Target, an AlpA family transcriptional regulator from Ruminobacter amylophilus: MENINTGIGNIVTVNGKRYRVIFEEIKDEHLKRLLSIKEVCSIYGIPRTKIYNMIRTHAFPEGAVVKMEGRATKFNAEIVNDFFVNEY

Starting binder, a 118-residue nanobody: QVKLEESGGGLVQAGGSLRLSCAASGSTSDLFFMGWFRQAPGKEREFVADISVSGGSTYYADSVKGRFTIYRDNYKNTVYLQMNSLKPEDTAVYYCNAVTREDLVTYWGQGTQVTVSS

The predicted pose of the binder on its target:
Amino acid sequence: MENINTGIGNIVTVNGKRYRVIFEEIKDEHLKRLLSIKEVCSIYGIPRTKIYNMIRTHAFPEGAVVKMEGRATKFNAEIVNDFFVNEY
Amino acid sequence: QVKLEESGGGLVQAGGSLRLSCAASGSTSDLFFMGWFRQAPGKEREFVADISVSGGSTYYADSVKGRFTIYRDNYKNTVYLQMNSLKPEDTAVYYCNAVTREDLVTYWGQGTQVTVSS
Repeated sequence: MENINTGIGNIVTVNGKRYRVIFEEIKDEHLKRLLSIKEVCSIYGIPRTKIYNMIRTHAFPEGAVVKMEGRATKFNAEIVNDFFVNEY
Repeated sequence: QVKLEESGGGLVQAGGSLRLSCAASGSTSDLFFMGWFRQAPGKEREFVADISVSGGSTYYADSVKGRFTIYRDNYKNTVYLQMNSLKPEDTAVYYCNAVTREDLVTYWGQGTQVTVSS
């Protein structure tokens, strides 16, 4: 599918057919920003070993650690920030 | 990719001992921790023990402290779990795991059954 949009427009023509384009506002609460372990360590000044220990012992709140097998572990920025600010 | 191969599981009477082994192969230069988790039927997988690859630091679940010892071969990417004073509640499938340092990527073995009879 091709999206042809040269500005803020509601009508686009593709292959002779006209389509109405709808823009939906994305609010900050619908975006998940994910941090790498490097970013968590850097932002909060916490060693990798301690972060791993917290994962191992389930010290993070639910949803803070995002794991997919065989892929880099990521951290939900909002949940992790709230945790370190309040639970530190 | 890291491949993990477990061995050493089996059937043992309560009070007995077993030693589990896990050999890591493949792209192993970035390994951070290697260790063991276990899963009994109907329960969630739980942490047992692990050891840091570079520092030799060990960590144990409270339920196994004093009975299990994790150690590593200094010349291989192989870890061992010596399990002494085994109890029926130690019965589970034991999974080796390895975690990378850079991005905490987790790898799992296929598991080895440990059964402790009363």

The site combined a helical surface, including target Ile37, Arg48, Thr49, Tyr52 and Arg56, with a loop spanning Lys67 to Thr73. The binder's CDR1 and CDR2 faced the helical part, while CDR3 reached both. Every structure and binding outcome here was computed, not measured.

Numbering is sequential along each chain, not by an antibody scheme. Mutated residues belong to the binder and their contact partners to the target. Each mutant was built on and compared with the current lead, initially the starting binder.

## Mutant 1

p.Phe32Tyr added a hydroxyl to a CDR1 ring that rested against Arg48, Thr49 and Tyr52. With this mutation in the binder, predicted affinity fell. Tyr32 hydrogen-bonded to Thr49 but left Tyr52, and binder Arg101 came close to the like-charged target Arg48. The new bonds apparently did not repay the lost packing and possible repulsion.

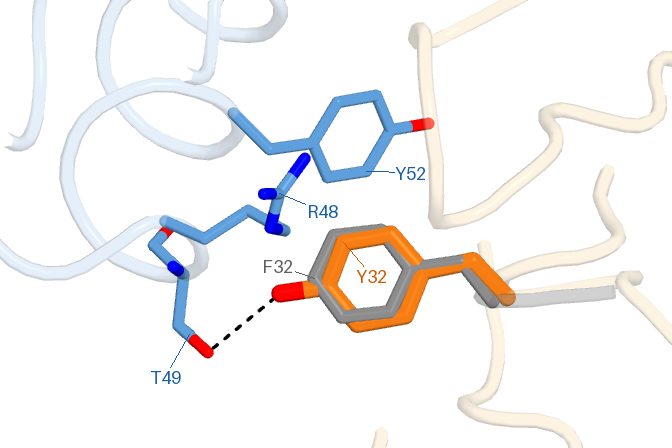
p.Phe32Tyr, with the old side chain in gray, the new in orange, and target Arg48, Thr49 and Tyr52 in blue. These views use one predicted model apiece and draw its polar contacts as dashes; only those that persist from model to model count as bonds in the text.

## Mutant 2

p.Leu104Phe + p.Val105Ile enlarged two CDR3 residues. Leu104 had touched Ile37 and bonded to Thr73 through its backbone, while Val105 lay against Gly70 and Arg71. When the pair was modeled, the complex was stabilized, and this became the current lead. Phe104 kept the old contacts and also reached Arg48, Ile51, Tyr52 and Ile55, while Ile105 added Ala72. The ring probably filled a largely hydrophobic hollow, though either mutation could have contributed.

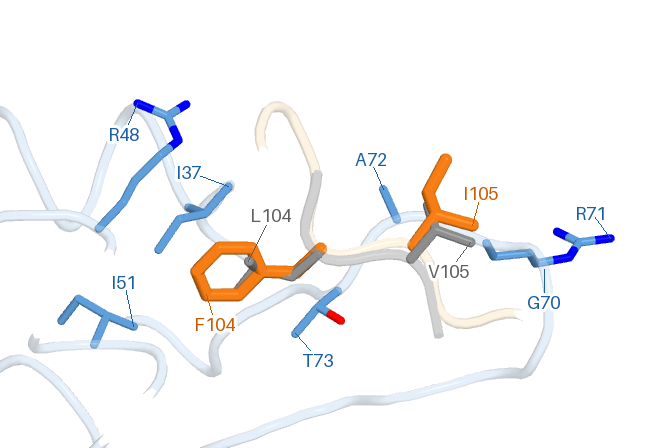
p.Leu104Phe + p.Val105Ile with target Ile37, Arg48, Ile51 and Gly70 to Thr73.

## Mutant 3

p.Asp50Thr + p.Arg101Ser removed two charges. Asp50 in CDR2 had hydrogen-bonded to Tyr52 and formed a salt bridge with Arg56, and the Arg101 backbone had bonded to Arg48. So edited, the binder was predicted to bind about as strongly, and the current lead stayed. Both hydrogen bonds survived, but the salt bridge did not. New contacts, including binder Tyr59 with target Asn53, may have compensated.

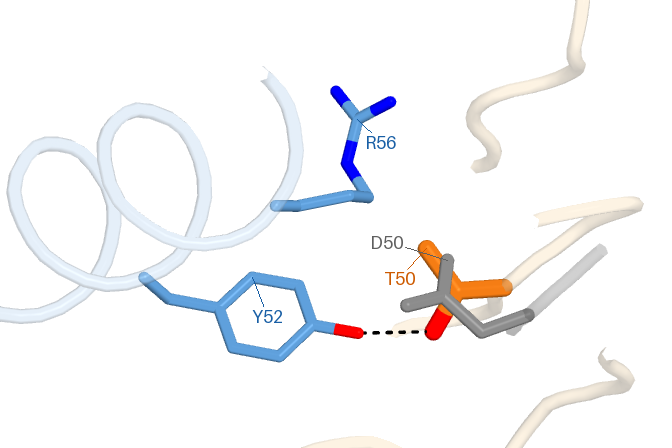
p.Asp50Thr with target Tyr52 and Arg56.

## Mutant 4

p.Tyr59Leu replaced a CDR2 ring lying against Arg56. The binder's predicted hold was essentially unchanged, and the mutation was not kept. Leucine still touched Arg56, suggesting that this contact did not require a ring. Binder Asp50 lost Tyr52, while binder Ser57 gained a hydrogen bond to Arg56.

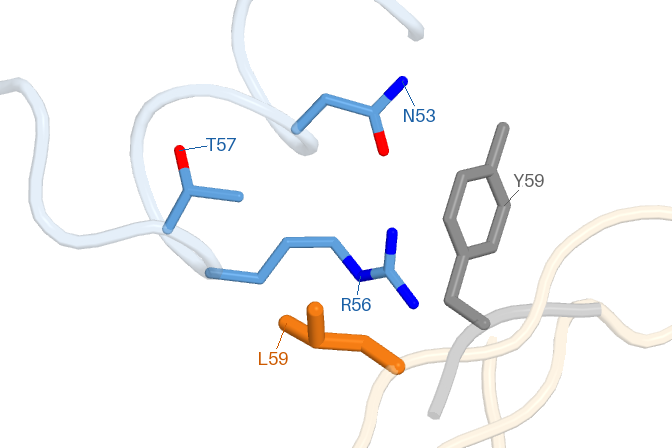
p.Tyr59Leu with target Asn53, Arg56 and Thr57.

## Mutant 5

p.Tyr59Ile + p.Phe104Met exchanged the rings on Arg56 and in the hollow beside Ile37. Predicted engagement of the target waned sharply. Ile59 still met Arg56, but Met104 missed Arg48 and Ile51. Poorer filling plausibly hurt, although isoleucine's branched shape may have shared the blame.

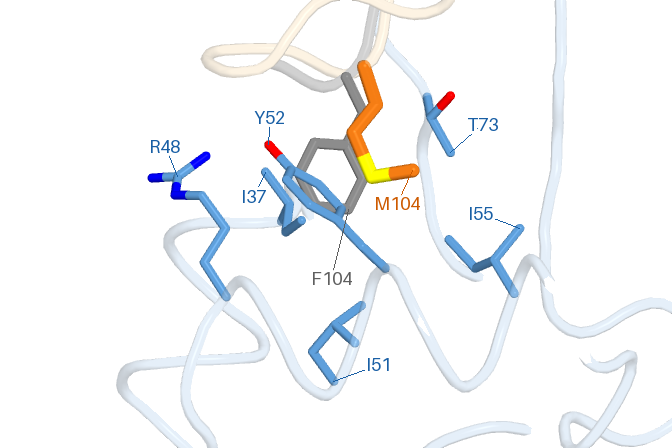
p.Phe104Met with target Ile37, Arg48, Ile51, Tyr52, Ile55 and Thr73.

## Mutant 6

p.Phe32Trp + p.Glu102Asp enlarged the ring against Arg48, Thr49 and Tyr52 and shortened a residue whose backbone bonded to Arg48. All told, this mutant was predicted to bind more weakly. Both positions kept their partners, and only binder Asp50's packing on Tyr52 disappeared, so the contacts offered little explanation.

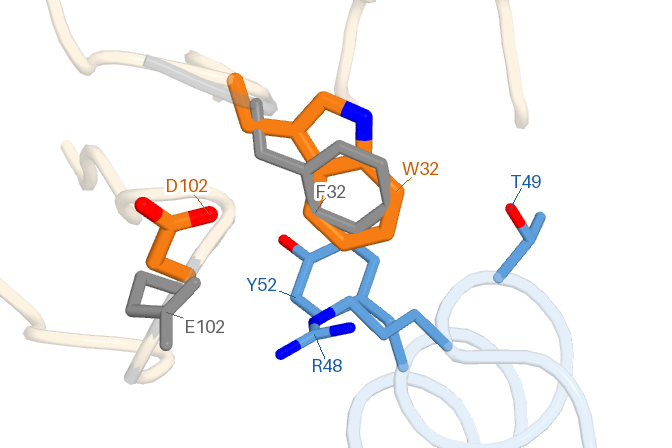
p.Phe32Trp + p.Glu102Asp with target Arg48, Thr49 and Tyr52.

## Mutant 7

p.Phe33Tyr + p.Val99Ile altered a CDR1 and a CDR3 residue that both leaned on Tyr52. Putting them into the binder raised predicted affinity, making this the current lead. Both still touched Tyr52, though binder Phe32 no longer did, and binder Phe104 gained a backbone-to-backbone hydrogen bond with Thr73. Slightly larger side chains may have seated CDR3 better, but neither could be credited alone.

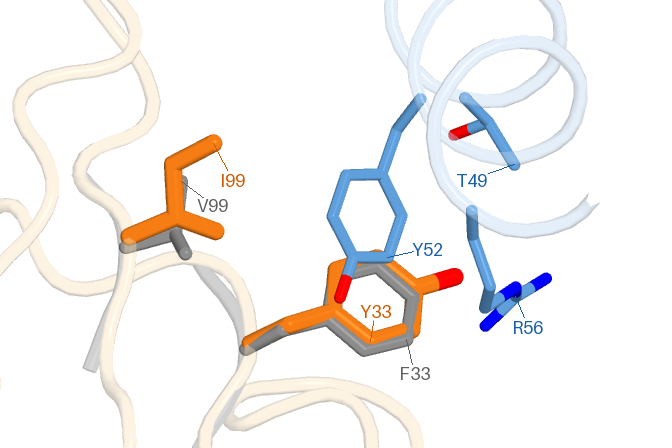
p.Phe33Tyr + p.Val99Ile with target Thr49, Tyr52 and Arg56.

## Mutant 8

p.Phe32Tyr + p.Ile105Leu changed the ring against Arg48 and Thr49 and the residue covering Gly70 to Ala72. In the model, the complex was severely destabilized, with no reliable binding arrangement to inspect. Tyr32 had already been unfavorable alone, and leucine's different branching may have further disturbed the fit along the target loop.

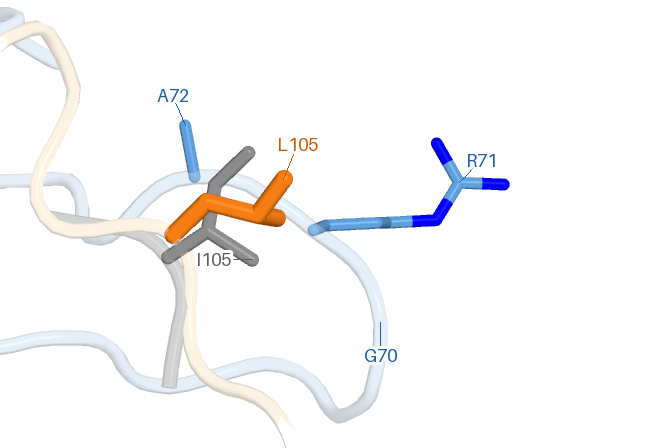
p.Ile105Leu with target Gly70, Arg71 and Ala72.

## Mutant 9

p.Tyr33Leu + p.Phe104Leu removed the ring on Tyr52 and the ring spanning Ile37, Arg48, Ile51, Tyr52 and Ile55. With these mutations, the binder was expected to bind far less strongly. It shifted on the target: Leu33 met Arg56 instead of Tyr52, Leu104 lacked Arg48 and Ile51, and binder Phe32 left Arg48 and Thr49. One or both rings probably helped fix its orientation.

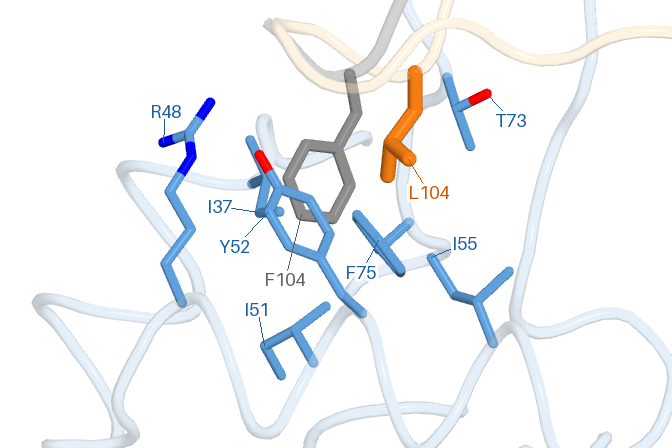
p.Phe104Leu with target Ile37, Arg48, Ile51, Tyr52, Ile55, Thr73 and Phe75.

## Mutant 10

p.Phe104Ala + p.Thr106Asp cut the ring in the hollow down to a methyl group and put a charge on a CDR3 residue that bonded to Gly70, backbone to backbone. The predicted hold was far weaker, and no dependable pose emerged. An emptied hollow was the likely cause, though this pair alone could not establish that.

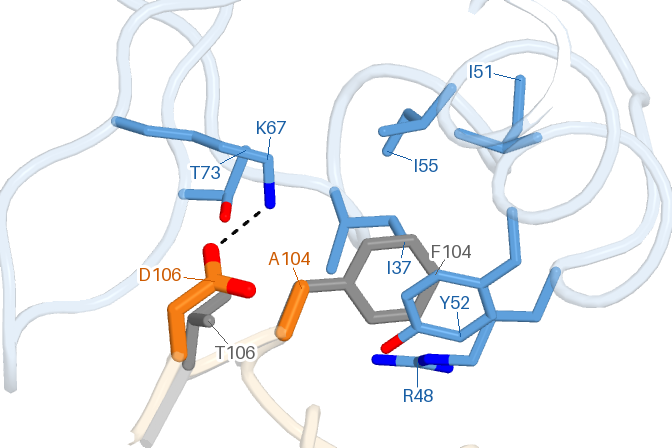
p.Phe104Ala + p.Thr106Asp with target Ile37, Ile51, Tyr52, Ile55 and Lys67.

## Mutant 11

p.Ser57Thr added a methyl group to a CDR2 residue with no consistent target contact. Predicted engagement persisted about unchanged, and the current lead was retained. Threonine also found no lasting partner, which probably explained the indifference.

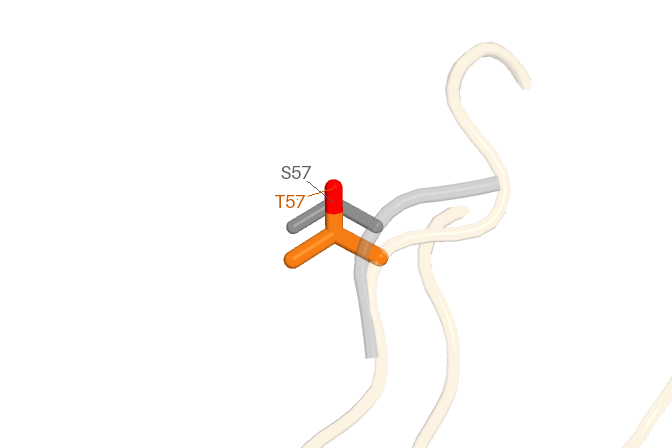
p.Ser57Thr, with no target residue near enough to draw.

## Mutant 12

p.Tyr33His + p.Asp50Glu changed two neighbors of Tyr52, the second also paired with Arg56. Overall, predicted binding was much weaker. Both still touched Tyr52, but Glu50 lost the salt bridge, and binder Phe32 left Arg48 and Thr49. A new salt bridge from binder Glu102 to Arg48 did not rescue it. Since mutant 3 had tolerated losing the Arg56 bridge, glutamate's extra length or histidine's smaller, more polar ring may have mattered more.

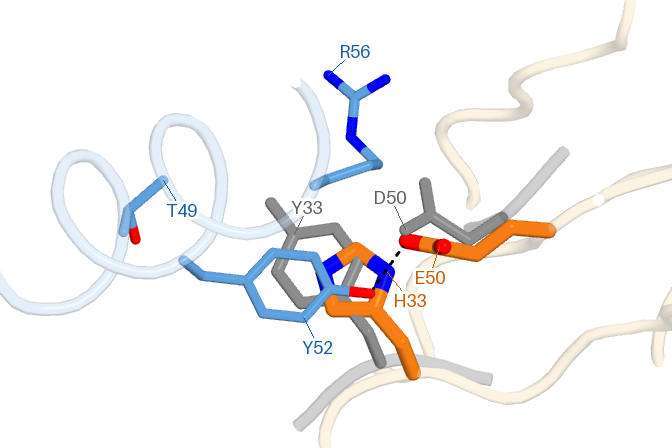
p.Tyr33His + p.Asp50Glu with target Thr49, Tyr52 and Arg56.

## Mutant 13

p.Phe32Tyr + p.Ile99Thr introduced hydroxyls at residues that touched Arg48 and Thr49, and Tyr52, respectively. Adding the pair lowered predicted affinity. Tyr32 bonded to the Thr49 backbone and traded Arg48 for Tyr52, Thr99 stayed on Tyr52, and binder Phe104 lost its backbone-to-backbone bond with Thr73. Tyr32 could have accounted for the decline, leaving threonine's part uncertain.

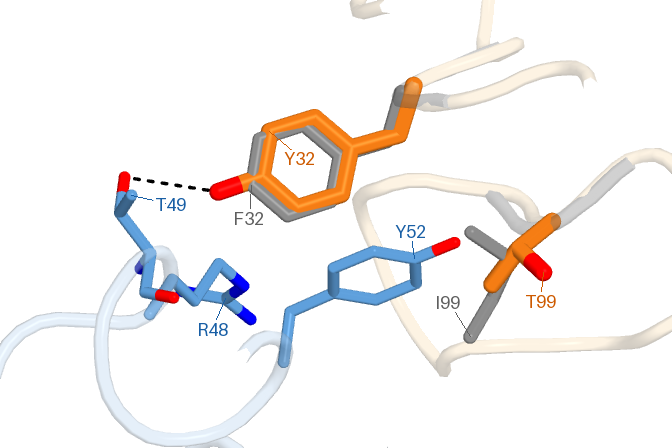
p.Phe32Tyr + p.Ile99Thr with target Arg48, Thr49 and Tyr52.

## Mutant 14

p.Phe104Met + p.Thr106Asp replaced the ring in the hollow and the threonine bonded to Gly70. The modeled complex was largely unaffected, so the current lead stood. Met104 lost Arg48, Ile51 and Ile55, while Asp106 formed a salt bridge with Lys67. An electrostatic gain may have offset a packing loss.

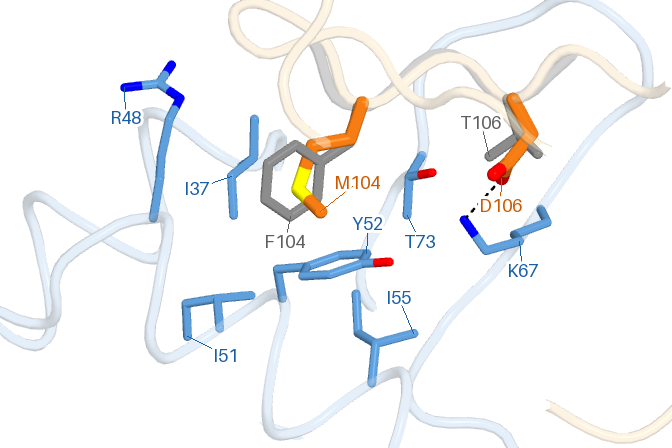
p.Phe104Met + p.Thr106Asp with target Ile37, Arg48, Ile51, Ile55 and Lys67.

## Mutant 15

p.Tyr59Gly + p.Ile99Val removed the side chain covering Arg56 and Thr57 and restored the original valine against Tyr52. Edited this way, the binder was predicted to bind less strongly. Gly59 only grazed Arg56, and although Val99 kept Tyr52, binder Phe104 again lost its backbone-to-backbone bond with Thr73. That bond had appeared along with Ile99, so both mutations may have carried a cost.

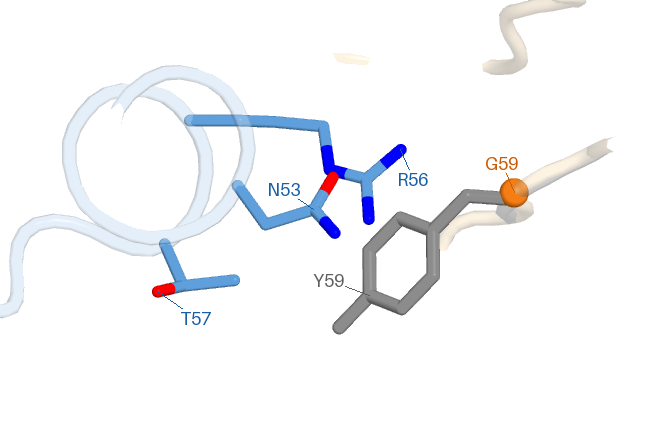
p.Tyr59Gly with target Asn53, Arg56 and Thr57.

## Mutant 16

p.Glu102Asp + p.Phe104Asn shortened the residue whose backbone bonded to Arg48 and swapped the ring in the hollow for a small amide. The computed hold was far weaker, leaving no trustworthy pose. Asparagine probably suited the surrounding isoleucines poorly, although Asp102 had also featured in an earlier decline.

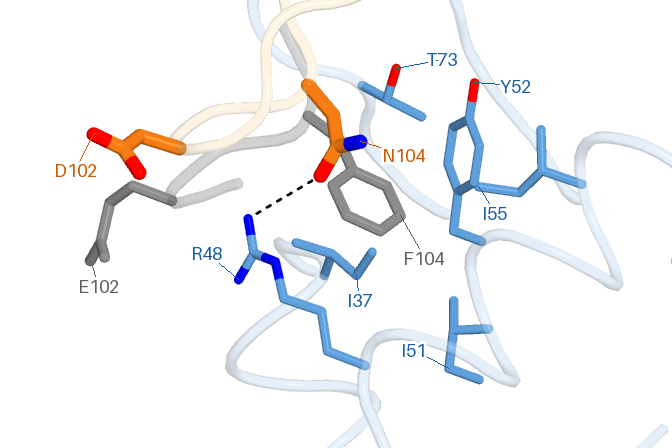
p.Glu102Asp + p.Phe104Asn with target Ile37, Arg48, Ile51, Tyr52 and Ile55.

## Mutant 17

p.Thr106Asp alone changed the residue whose backbone bonded to Gly70. Predicted engagement intensified, and this became the current lead. Asp106 exchanged that bond for a salt bridge with Lys67, the likely source of the gain, and binder Phe32 regained Tyr52. By comparison, mutants 10 and 14 differed only at position 104, which tied their poorer showing to the loss of phenylalanine.

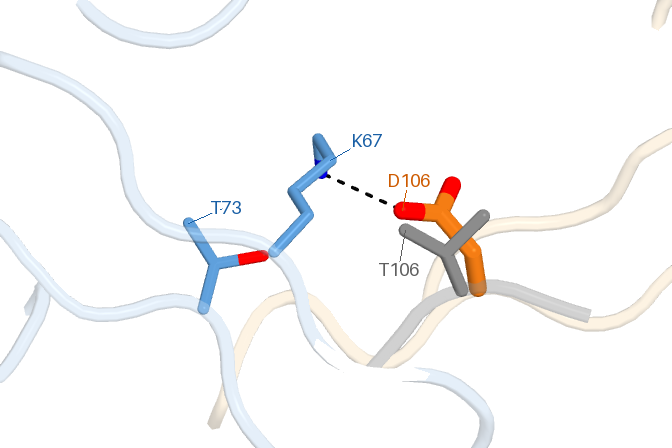
p.Thr106Asp with target Lys67 and Thr73.

## The resulting design

The best design was mutant 17, carrying p.Phe33Tyr + p.Val99Ile + p.Leu104Phe + p.Val105Ile + p.Thr106Asp. It was predicted to bind far more strongly than the starting binder, with a confidently modeled interface.

Final sequence: QVKLEESGGGLVQAGGSLRLSCAASGSTSDLFYMGWFRQAPGKEREFVADISVSGGSTYYADSVKGRFTIYRDNYKNTVYLQMNSLKPEDTAVYYCNAITREDFIDYWGQGTQVTVSS

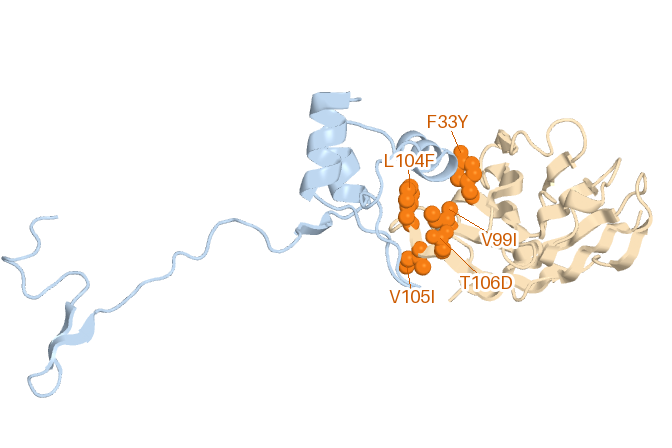
The final complex, with the target in pale blue, the binder in pale orange and the mutated side chains as orange spheres.

## What the predictions favored

The clearest preferences lay in CDR3. The predictions favored phenylalanine at binder position 104, against target Ile37, Arg48, Ile51, Tyr52 and Ile55, and aspartate at 106, opposite target Lys67. Between them, binder Ile105 covered the target loop, while the backbone of binder residues 101 to 104 bonded to target Arg48 and Thr73.

Around target Tyr52, the favored binder residues were Phe32, Tyr33, Ile99 and Asp50, although Tyr33 and Ile99, like Ile105, were only introduced in pairs. Target Arg56 appeared more accommodating: leucine could replace binder Tyr59, and one mutant lost the Asp50 salt bridge without a net penalty.

The predictions argued against smaller or polar side chains at binder position 104 and against tyrosine at 32. Trp32, Leu33, His33, Glu50, Ile59, Gly59, Thr99, Asp102 and Leu105 in the binder were also suspect, but each appeared only in unfavorable pairs, so their individual costs remained unresolved.